# Variants of a nanobody against a Photobacterium YqcC-like protein

The target was a YqcC-like domain-containing protein from Photobacterium: MDRARHCHQLLEKLATVLQENGYWETKSPSVEALSSSQPFAIDTLRCEQWLQWVFIPKLSHLIAMNMALPAAFEISPYVEEAMKEAKGLVAILAVTRELDQLFKSK

The starting binder was a nanobody, numbered sequentially rather than by an antibody scheme: EVQLVESGGGVVQPGGSLRLSCAASGFAFRNNDLYWYRQAAGIERELIASIPNFFSTEYVDSVKGRFTISRDNSENTMYLQMNSLRAEDTGLYYCTARGYRERGGRLTYGAEYWGQGTLVTVSS

Here is the predicted structure of the unmutated complex.
């Protein structure tokens, strides 16, 4: 399975897990919050918000437009720390670890 | 509202260098992921470099090591430094910006803005 197709499937899975655990919001954060210059928008967004409103939409857009994907990234350490003791962490990490593996630096 | 104007194109010999600029109007510049595309005659536009807010910079293989994309949010300007230019780099170079747009009370990602292009010709 090519990387873009696998990534797309994992992003759909992540969105589903976020929805099933009650994290999926219908009202978006402000434009200013979405444009944070801090890693993971840690100053303006909760981790689950960053996943829903920044990570998933931007990566999905790259795939939909057949644009180059990032060479590598790793998000599970942030998710694990930011959402420790959170509902659904195990299910969320299962997906983000697959994403990390798919985008492992070589 | 957002206006993108490319400059810095011109005629250069193989092996030469050019620096392209993309000047934007409006505060939305810092909210946007930025890209350079090029278009050779008779071919569809090709994405060649990106500098998004979250993800790292990326380049198409044919320009890696020769081109460098950068941005200066304080001047609302993106740059493309092109070194070791080759004949196949000839084309019309466009800057683009993609960001969030409010539609029906909801923010969606994917709104895009395009410049008119600046011509780069590499010939001896």
């Amino acid at each position: 399975m090519d990387r873009a197709r696998h990534c797309h499937q994992l992003l759909e899975k992540l969105a589903t897990v976020l929805q099933e655990n009650g994290y999926w919001e219908t009202k978006s954060p402000s434009v200013e919050a979405l444009s944070s210059s801090q890693p993971f928008a840690i100053d303006t967004l909760r981790c689950e918000q960053w996943l829903q409103w920044v990570f998933i939409p931007k990566l999905s857009h790259l795939i939909a437009m057949n644009m180059a994907l990032p060479a590598a990234f790793e998000i599970s350490p942030y998710v694990e720390e930011a959402m420790k003791e959170a509902k659904g962490l195990v299910a969320i990490l299962a997906v983000t670890r697959e994403l990390d593996q798919l985008f492992k630096s070589k | 509202e957002v206006q993108l104007v490319e400059s810095g194109g011109g005629v250069v010999q193989p092996g030469g260098s050019l620096r392209l600029s993309c000047a934007a109007s409006g505060f939305a510049f810092r909210n946007n992921d930025l890209y350079w595309y090029r278009q050779a005659a008779g071919i569809e536009r090709e994405l060649i470099a990106s500098i998004p807010n979250f993800f790292s910079t990326e380049y198409v293989d044919s320009v890696k090591g020769r081109f460098t994309i950068s941005r200066d949010n304080s001047e609302n300007t993106m740059y493309l430094q092109m070194n070791s230019l080759r004949a196949e780099d000839t084309g019309l170079y466009y800057c683009t910006a993609r960001g969030y747009r409010e539609r029906g009370g909801r923010l969606t990602y994917g709104a895009e803005y395009w410049g008119q292009g600046t011509l780069v010709t590499v010939s001896s």

All structures and binding effects below were computed by a prediction model, not measured in a laboratory.

## Variant 1: Phe55 to Tyr

The predicted outcome of Phe55 to Tyr for engagement of the target was a loss. In CDR2, the binder's Phe55 had nestled against the target's Phe55, Leu59, Pro70 and Phe73. The tyrosine variant could not be placed reliably, perhaps because this nonpolar patch accommodated a hydroxyl poorly. The starting design remained the running best.

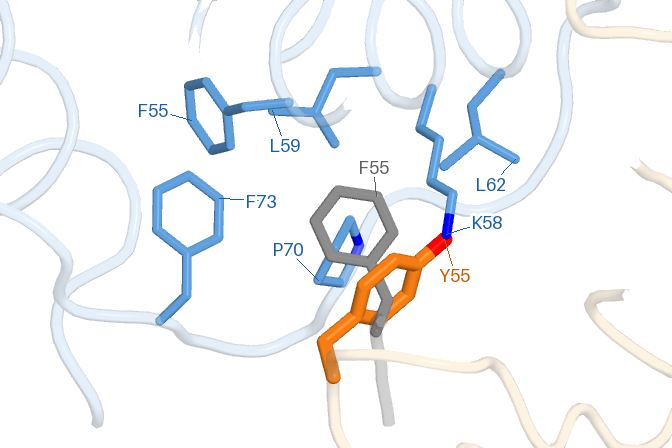
Binder Phe55 to Tyr, with the old side chain in gray, the new one in orange, and target residues including Phe55, Leu59, Pro70 and Phe73 in blue. The close-ups each come from a single predicted structure, whose polar contacts are dashed; the discussion ignores those that don't recur across predictions.

## Variant 2: Phe55 to Ile

Phe55 to Ile likely disfavored complex formation in the model and was set aside. Isoleucine kept the position hydrophobic, yet the binding geometry became uncertain. Together with the tyrosine result, this suggested that the target patch preferred a flat, wholly nonpolar ring.

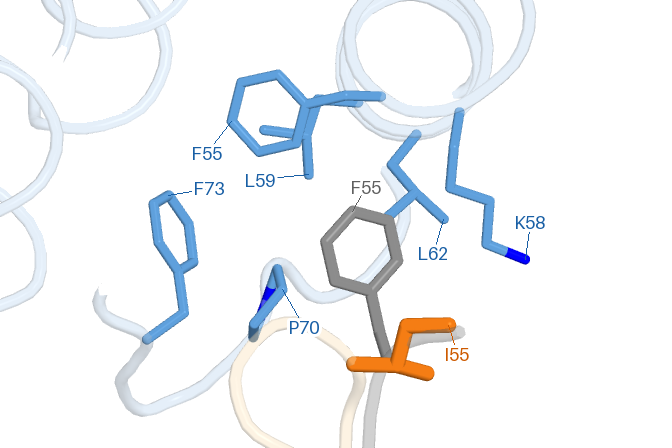
Binder Phe55 to Ile, with target Phe55, Leu59, Pro70 and Phe73.

## Variant 3: Tyr109 to Asn

The Tyr109 to Asn variant was predicted to bind the target worse and was dropped. Tyr109, in CDR3, had lain against Pro57, Lys58 and His61 on a target helix. No dependable arrangement emerged with asparagine, which was probably too small to cover that surface.

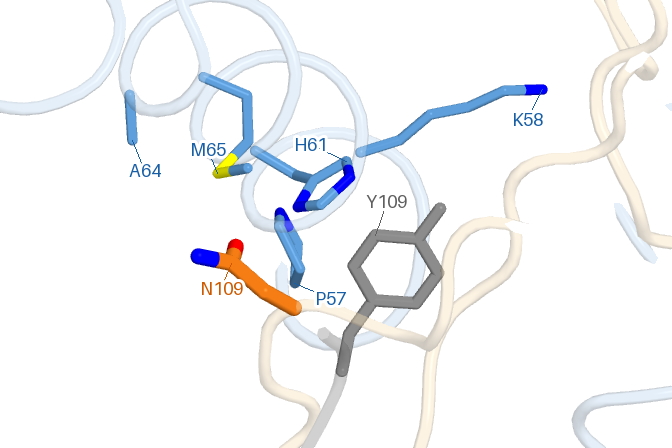
Binder Tyr109 to Asn, with target Pro57, Lys58, His61, Ala64 and Met65.

## Variant 4: Tyr109 to Ser

The prediction for Tyr109 to Ser amounted to a setback. Serine offered a hydroxyl without the ring that had rested on target Pro57, Lys58 and His61, and the binder's placement became unclear. A hydroxyl alone was apparently insufficient, and Tyr109 stayed.

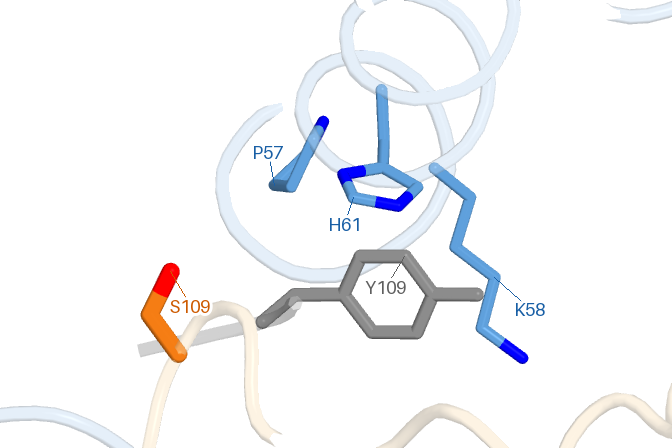
Binder Tyr109 to Ser, laid onto the earlier design's pose, with target Pro57, Lys58 and His61.

## Variant 5: Ala28 to Ile

When introduced into this binder, Ala28 to Ile improved predicted binding to the target. Alanine at this CDR1 position had made no consistent contact, whereas isoleucine reached Val31 on a target helix. The larger branched side chain plausibly closed a gap between nonpolar surfaces. This variant became the running best.

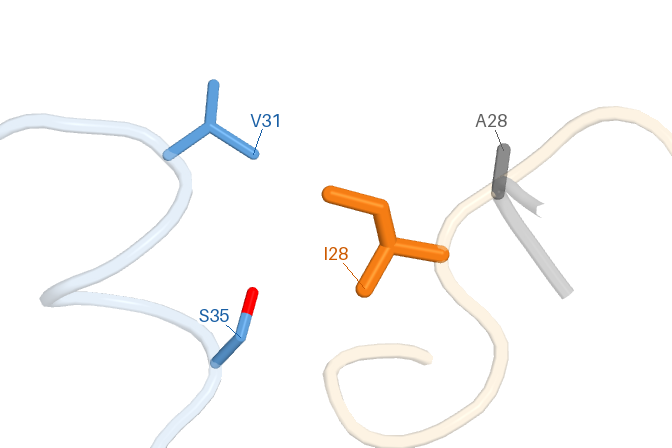
Binder Ala28 to Ile, with target Val31 and Ser35.

## Variant 6: Asn31 to Leu

Set against Asn31 to Leu, the running best remained by far the better predicted binder. Asn31, in CDR1, had touched target Ser35 and formed a hydrogen bond with it. A leucine side chain cannot make that bond, which may have mattered in this particular sequence. The variant gave no trustworthy complex, however, so the cause stayed uncertain.

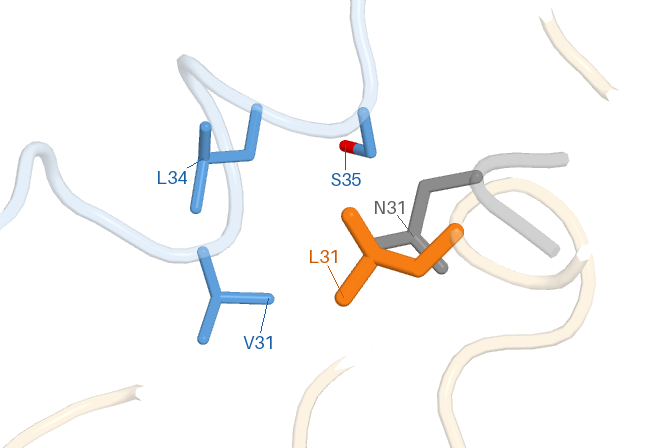
Binder Asn31 to Leu, with target Val31, Leu34 and Ser35.

## Variant 7: Tyr109 to Glu

The computed outcome of Tyr109 to Glu for target engagement was a large loss. Glutamate might in principle have paired with target Lys58, but the model found no convincing way to seat the binder. A negative charge seemed a poor substitute for a ring spread across target Pro57, Lys58 and His61. The change was discarded.

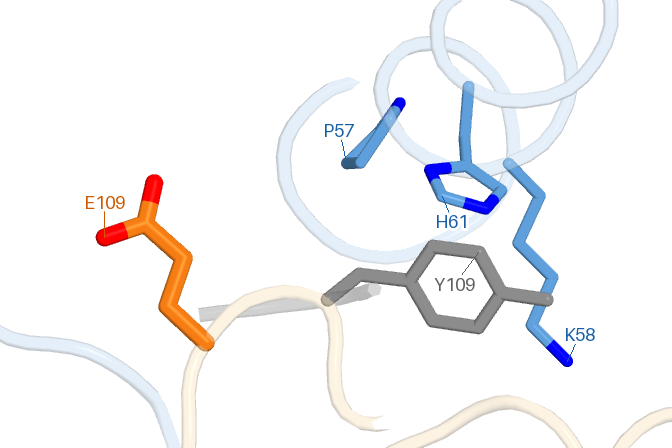
Binder Tyr109 to Glu, laid onto the earlier design's pose, with target Pro57, Lys58 and His61.

## Variant 8: Ile28 to Thr

Ile28 to Thr was predicted to disfavor complex formation. Threonine is branched like isoleucine but shorter and more polar, and it did not maintain the contact with target Val31. As with alanine, the likely shortfall was in nonpolar reach. Ile28 was retained.

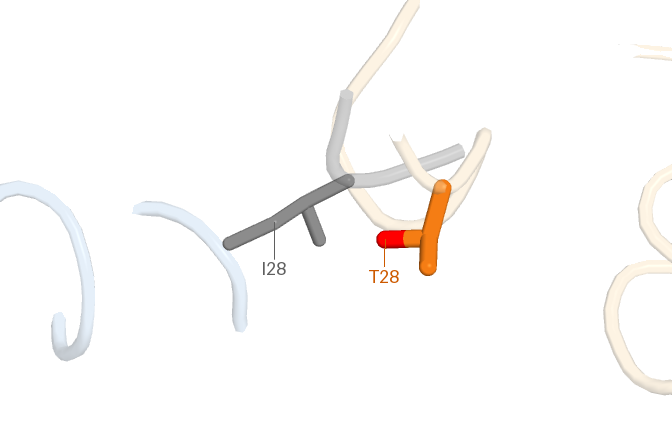
Binder Ile28 to Thr, with the old binder laid onto the new pose and no target residue close enough to be drawn.

## Variant 9: Arg106 to Ser

The Arg106 to Ser variant probably bound the target better, according to the model. Arg106, in CDR3, had found no lasting partner. Serine hydrogen-bonded to Ser28 in a target loop, engaging its backbone as well. A short polar side chain appeared to suit this close approach better than a long, flexible, charged one. Ser106 joined Ile28 in the running best.

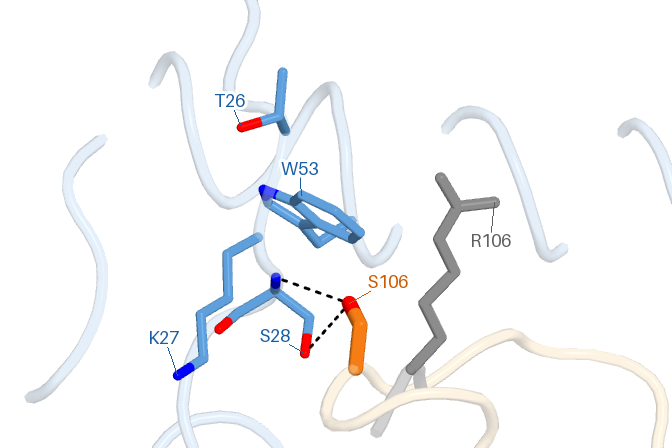
Binder Arg106 to Ser, with target Thr26, Lys27, Ser28 and Trp53.

## Variant 10: Tyr109 to Gly

Tyr109 to Gly came out as a major predicted setback and was not kept. Glycine left no side chain to meet target Pro57, Lys58 and His61, and the complex was poorly defined. Extra flexibility in CDR3 may have compounded the loss of the ring.

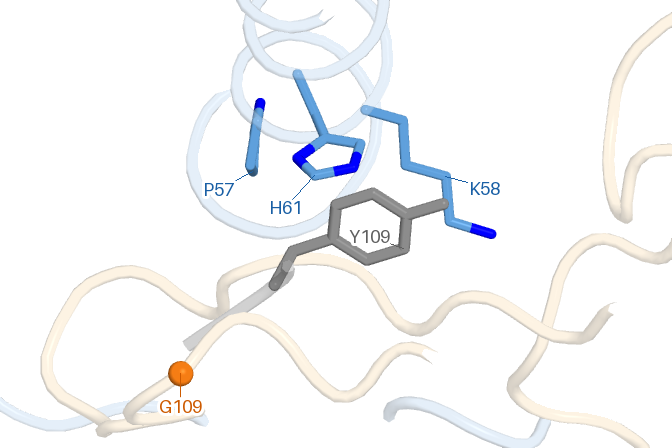
Binder Tyr109 to Gly, laid onto the earlier design's pose, with target Pro57, Lys58 and His61.

## Variant 11: Glu58 to Met

Introduced into the running best, Glu58 to Met severely impaired modelled binding. Glu58, in CDR2, had leaned on target Ala71 and hydrogen-bonded to its backbone. Methionine lay along Leu69, Pro70 and Ala71 of that target loop but lost the bond. The directional polar interaction seemed to be worth more than broader nonpolar contact, and Glu58 stayed.

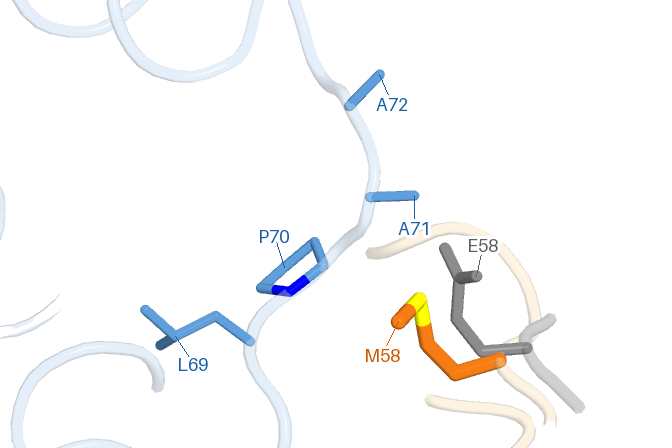
Binder Glu58 to Met, with target Leu69, Pro70, Ala71 and Ala72.

## Variant 12: Tyr35 to Val

Compared with Tyr35 to Val, the running best was still expected to be the better binder. Tyr35, in CDR1, had rested against Met67 in a target loop, while valine had no regular contact with the target. Binder Glu58 also stopped pressing against target Ala71, suggesting that the tyrosine helped position the binder along this loop.

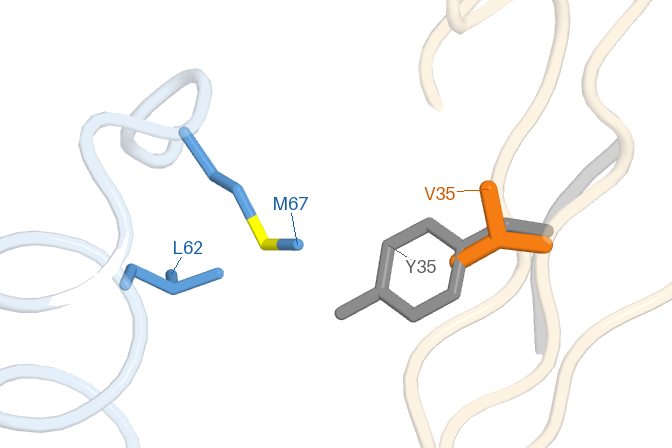
Binder Tyr35 to Val, with target Leu62 and Met67.

## Variant 13: Ser106 to Leu

For engagement of the target, the predicted result of Ser106 to Leu was a large loss. Leucine removed the hydroxyl available for bonding to target Ser28, and the model could not settle on a bound arrangement. As with arginine, a bulky side chain probably fitted poorly beside this loop. Ser106 was kept.

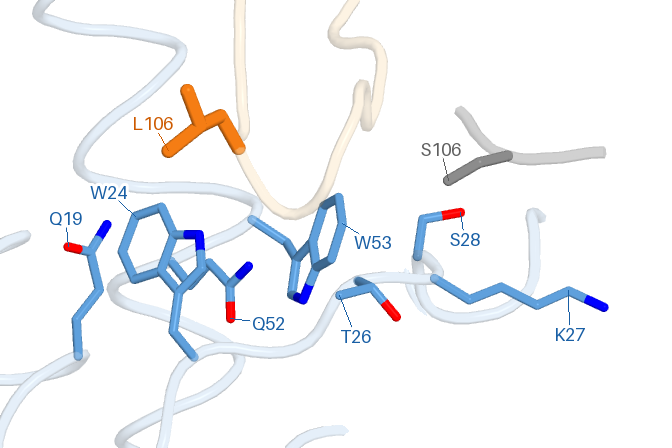
Binder Ser106 to Leu, laid onto the earlier design's pose, with target residues including Thr26, Lys27, Ser28 and Trp53.

## Variant 14: Asn31 to Leu

Asn31 to Leu, now made in the design carrying Ser106, likely favored complex formation in the model. The position traded its hydrogen bond and contact with target Ser35 for nonpolar contact with target Leu34. Elsewhere, binder Phe54 gained contact with target Ile75, binder Arg98 with target His61, and binder Ser106 with target Lys27. Binder Tyr100 lost its contact with target Lys58.

The same change had fared far worse in variant 6, which differed only in having Arg106. One reading was that Ser106 anchored the binder well enough to allow a small adjustment around leucine, although the contacts did not establish this. Leu31 was carried into the running best.

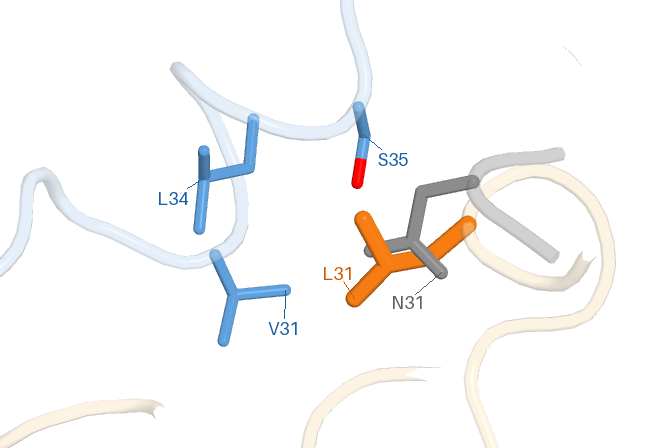
Binder Asn31 to Leu, with target Val31, Leu34 and Ser35.

## Variant 15: Glu112 to Asp

The Glu112 to Asp variant was predicted to bind far worse and was dropped. Glu112, in CDR3, had only grazed target Met65. The shorter aspartate kept the charge but had no persistent contact, and binder Phe54 lost touch with target Ile75. These small differences did not explain so large an effect.

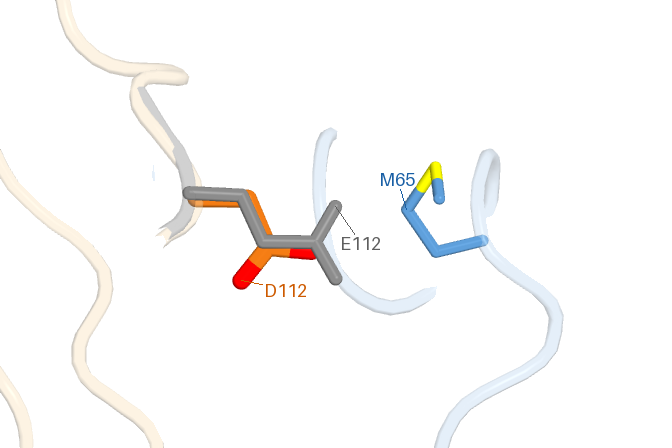
Binder Glu112 to Asp, with target Met65.

## Variant 16: Asp33 to Trp

The prediction for Asp33 to Trp was a severe setback. Asp33, in CDR1, had sat against target Lys58 and formed a salt bridge with it. Tryptophan removed the negative charge and added considerable bulk, and no reliable complex resulted. Either difference could have been responsible. Asp33 remained in place.

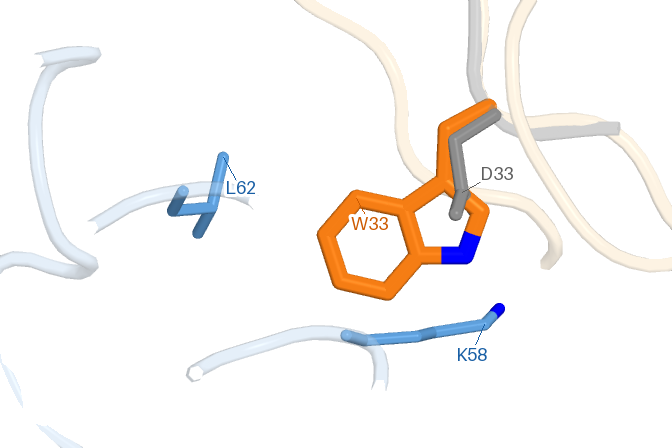
Binder Asp33 to Trp, laid onto the earlier design's pose, with target Lys58 and Leu62.

## Variant 17: Tyr109 to Ile

When placed in this binder, Tyr109 to Ile greatly impaired predicted binding. The tyrosine's fit against target Pro57, Lys58 and His61 gave way to an uncertain arrangement. Hydrophobicity alone thus seemed inadequate, pointing again to the reach and flat face of the ring. The running best was unchanged.

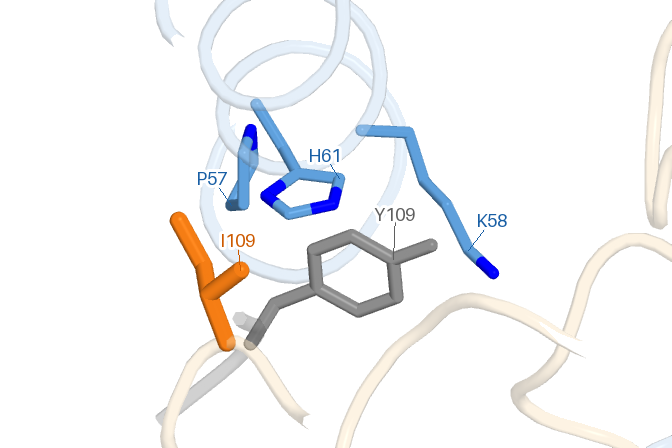
Binder Tyr109 to Ile, with target Pro57, Lys58 and His61.

## Variant 18: Tyr35 to Leu

Against Tyr35 to Leu, the running best stood as much the better predicted binder. Leucine, like valine, failed to hold the contact with target Met67. Binder Asp33 also lost its close packing against target Lys58, and a new hydrogen bond from binder Glu112 to target His61 did not compensate. Both aliphatic replacements probably lacked the tyrosine's length.

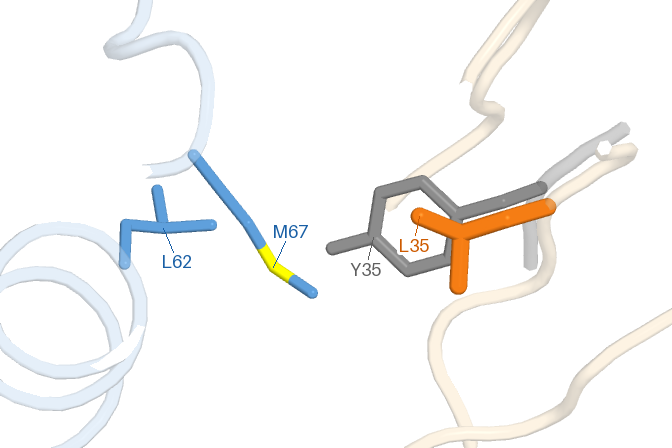
Binder Tyr35 to Leu, with target Leu62 and Met67.

## The overall best design

Variant 14 was the overall best: EVQLVESGGGVVQPGGSLRLSCAASGFIFRLNDLYWYRQAAGIERELIASIPNFFSTEYVDSVKGRFTISRDNSENTMYLQMNSLRAEDTGLYYCTARGYRERGGSLTYGAEYWGQGTLVTVSS

It carried Ala28 to Ile, Asn31 to Leu and Arg106 to Ser. It was predicted to bind far better than the starting design, and its interface was modelled with confidence.

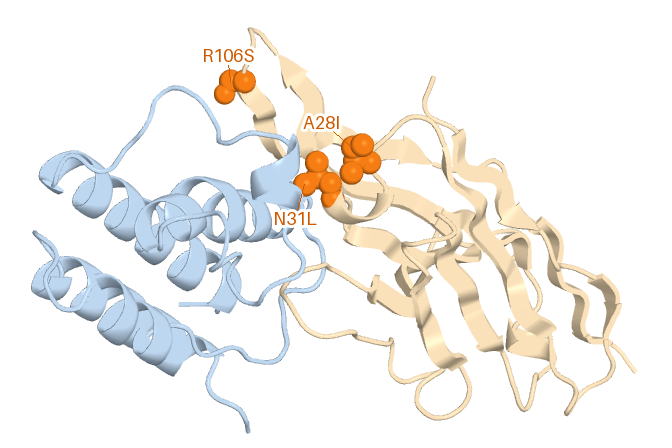
The whole final complex, with the target in pale blue, the binder in pale orange, and the side chains that differ from the start as orange spheres.

## What this target wants from a binder

The predictions favored aromatic side chains on the binder: Phe55 in the target's nonpolar patch around Leu59 and Phe73, Tyr109 across target Pro57, Lys58 and His61, and Tyr35 against target Met67. Binder Arg30, Phe54, Arg98, Tyr100 and Leu107 also lined the final interface but were never varied.

The favored polar residues had specific partners. Binder Asp33 paired with target Lys58, binder Glu58 bonded to the backbone of target Ala71, and the small hydroxyl of binder Ser106 met target Ser28. Against target Val31 and Leu34, the predictions preferred the binder's branched nonpolar Ile28 and Leu31, the latter only with Ser106 present.

The changes to avoid in the binder, as predicted, were removing the ring at position 35, 55 or 109, adding a hydroxyl at 55, shrinking 28, placing bulk at 106, and exchanging the acids at 33 or 58 for hydrophobic residues. Even shortening Glu112 was strongly disfavored, so a faint contact did not mean that a position was free to change.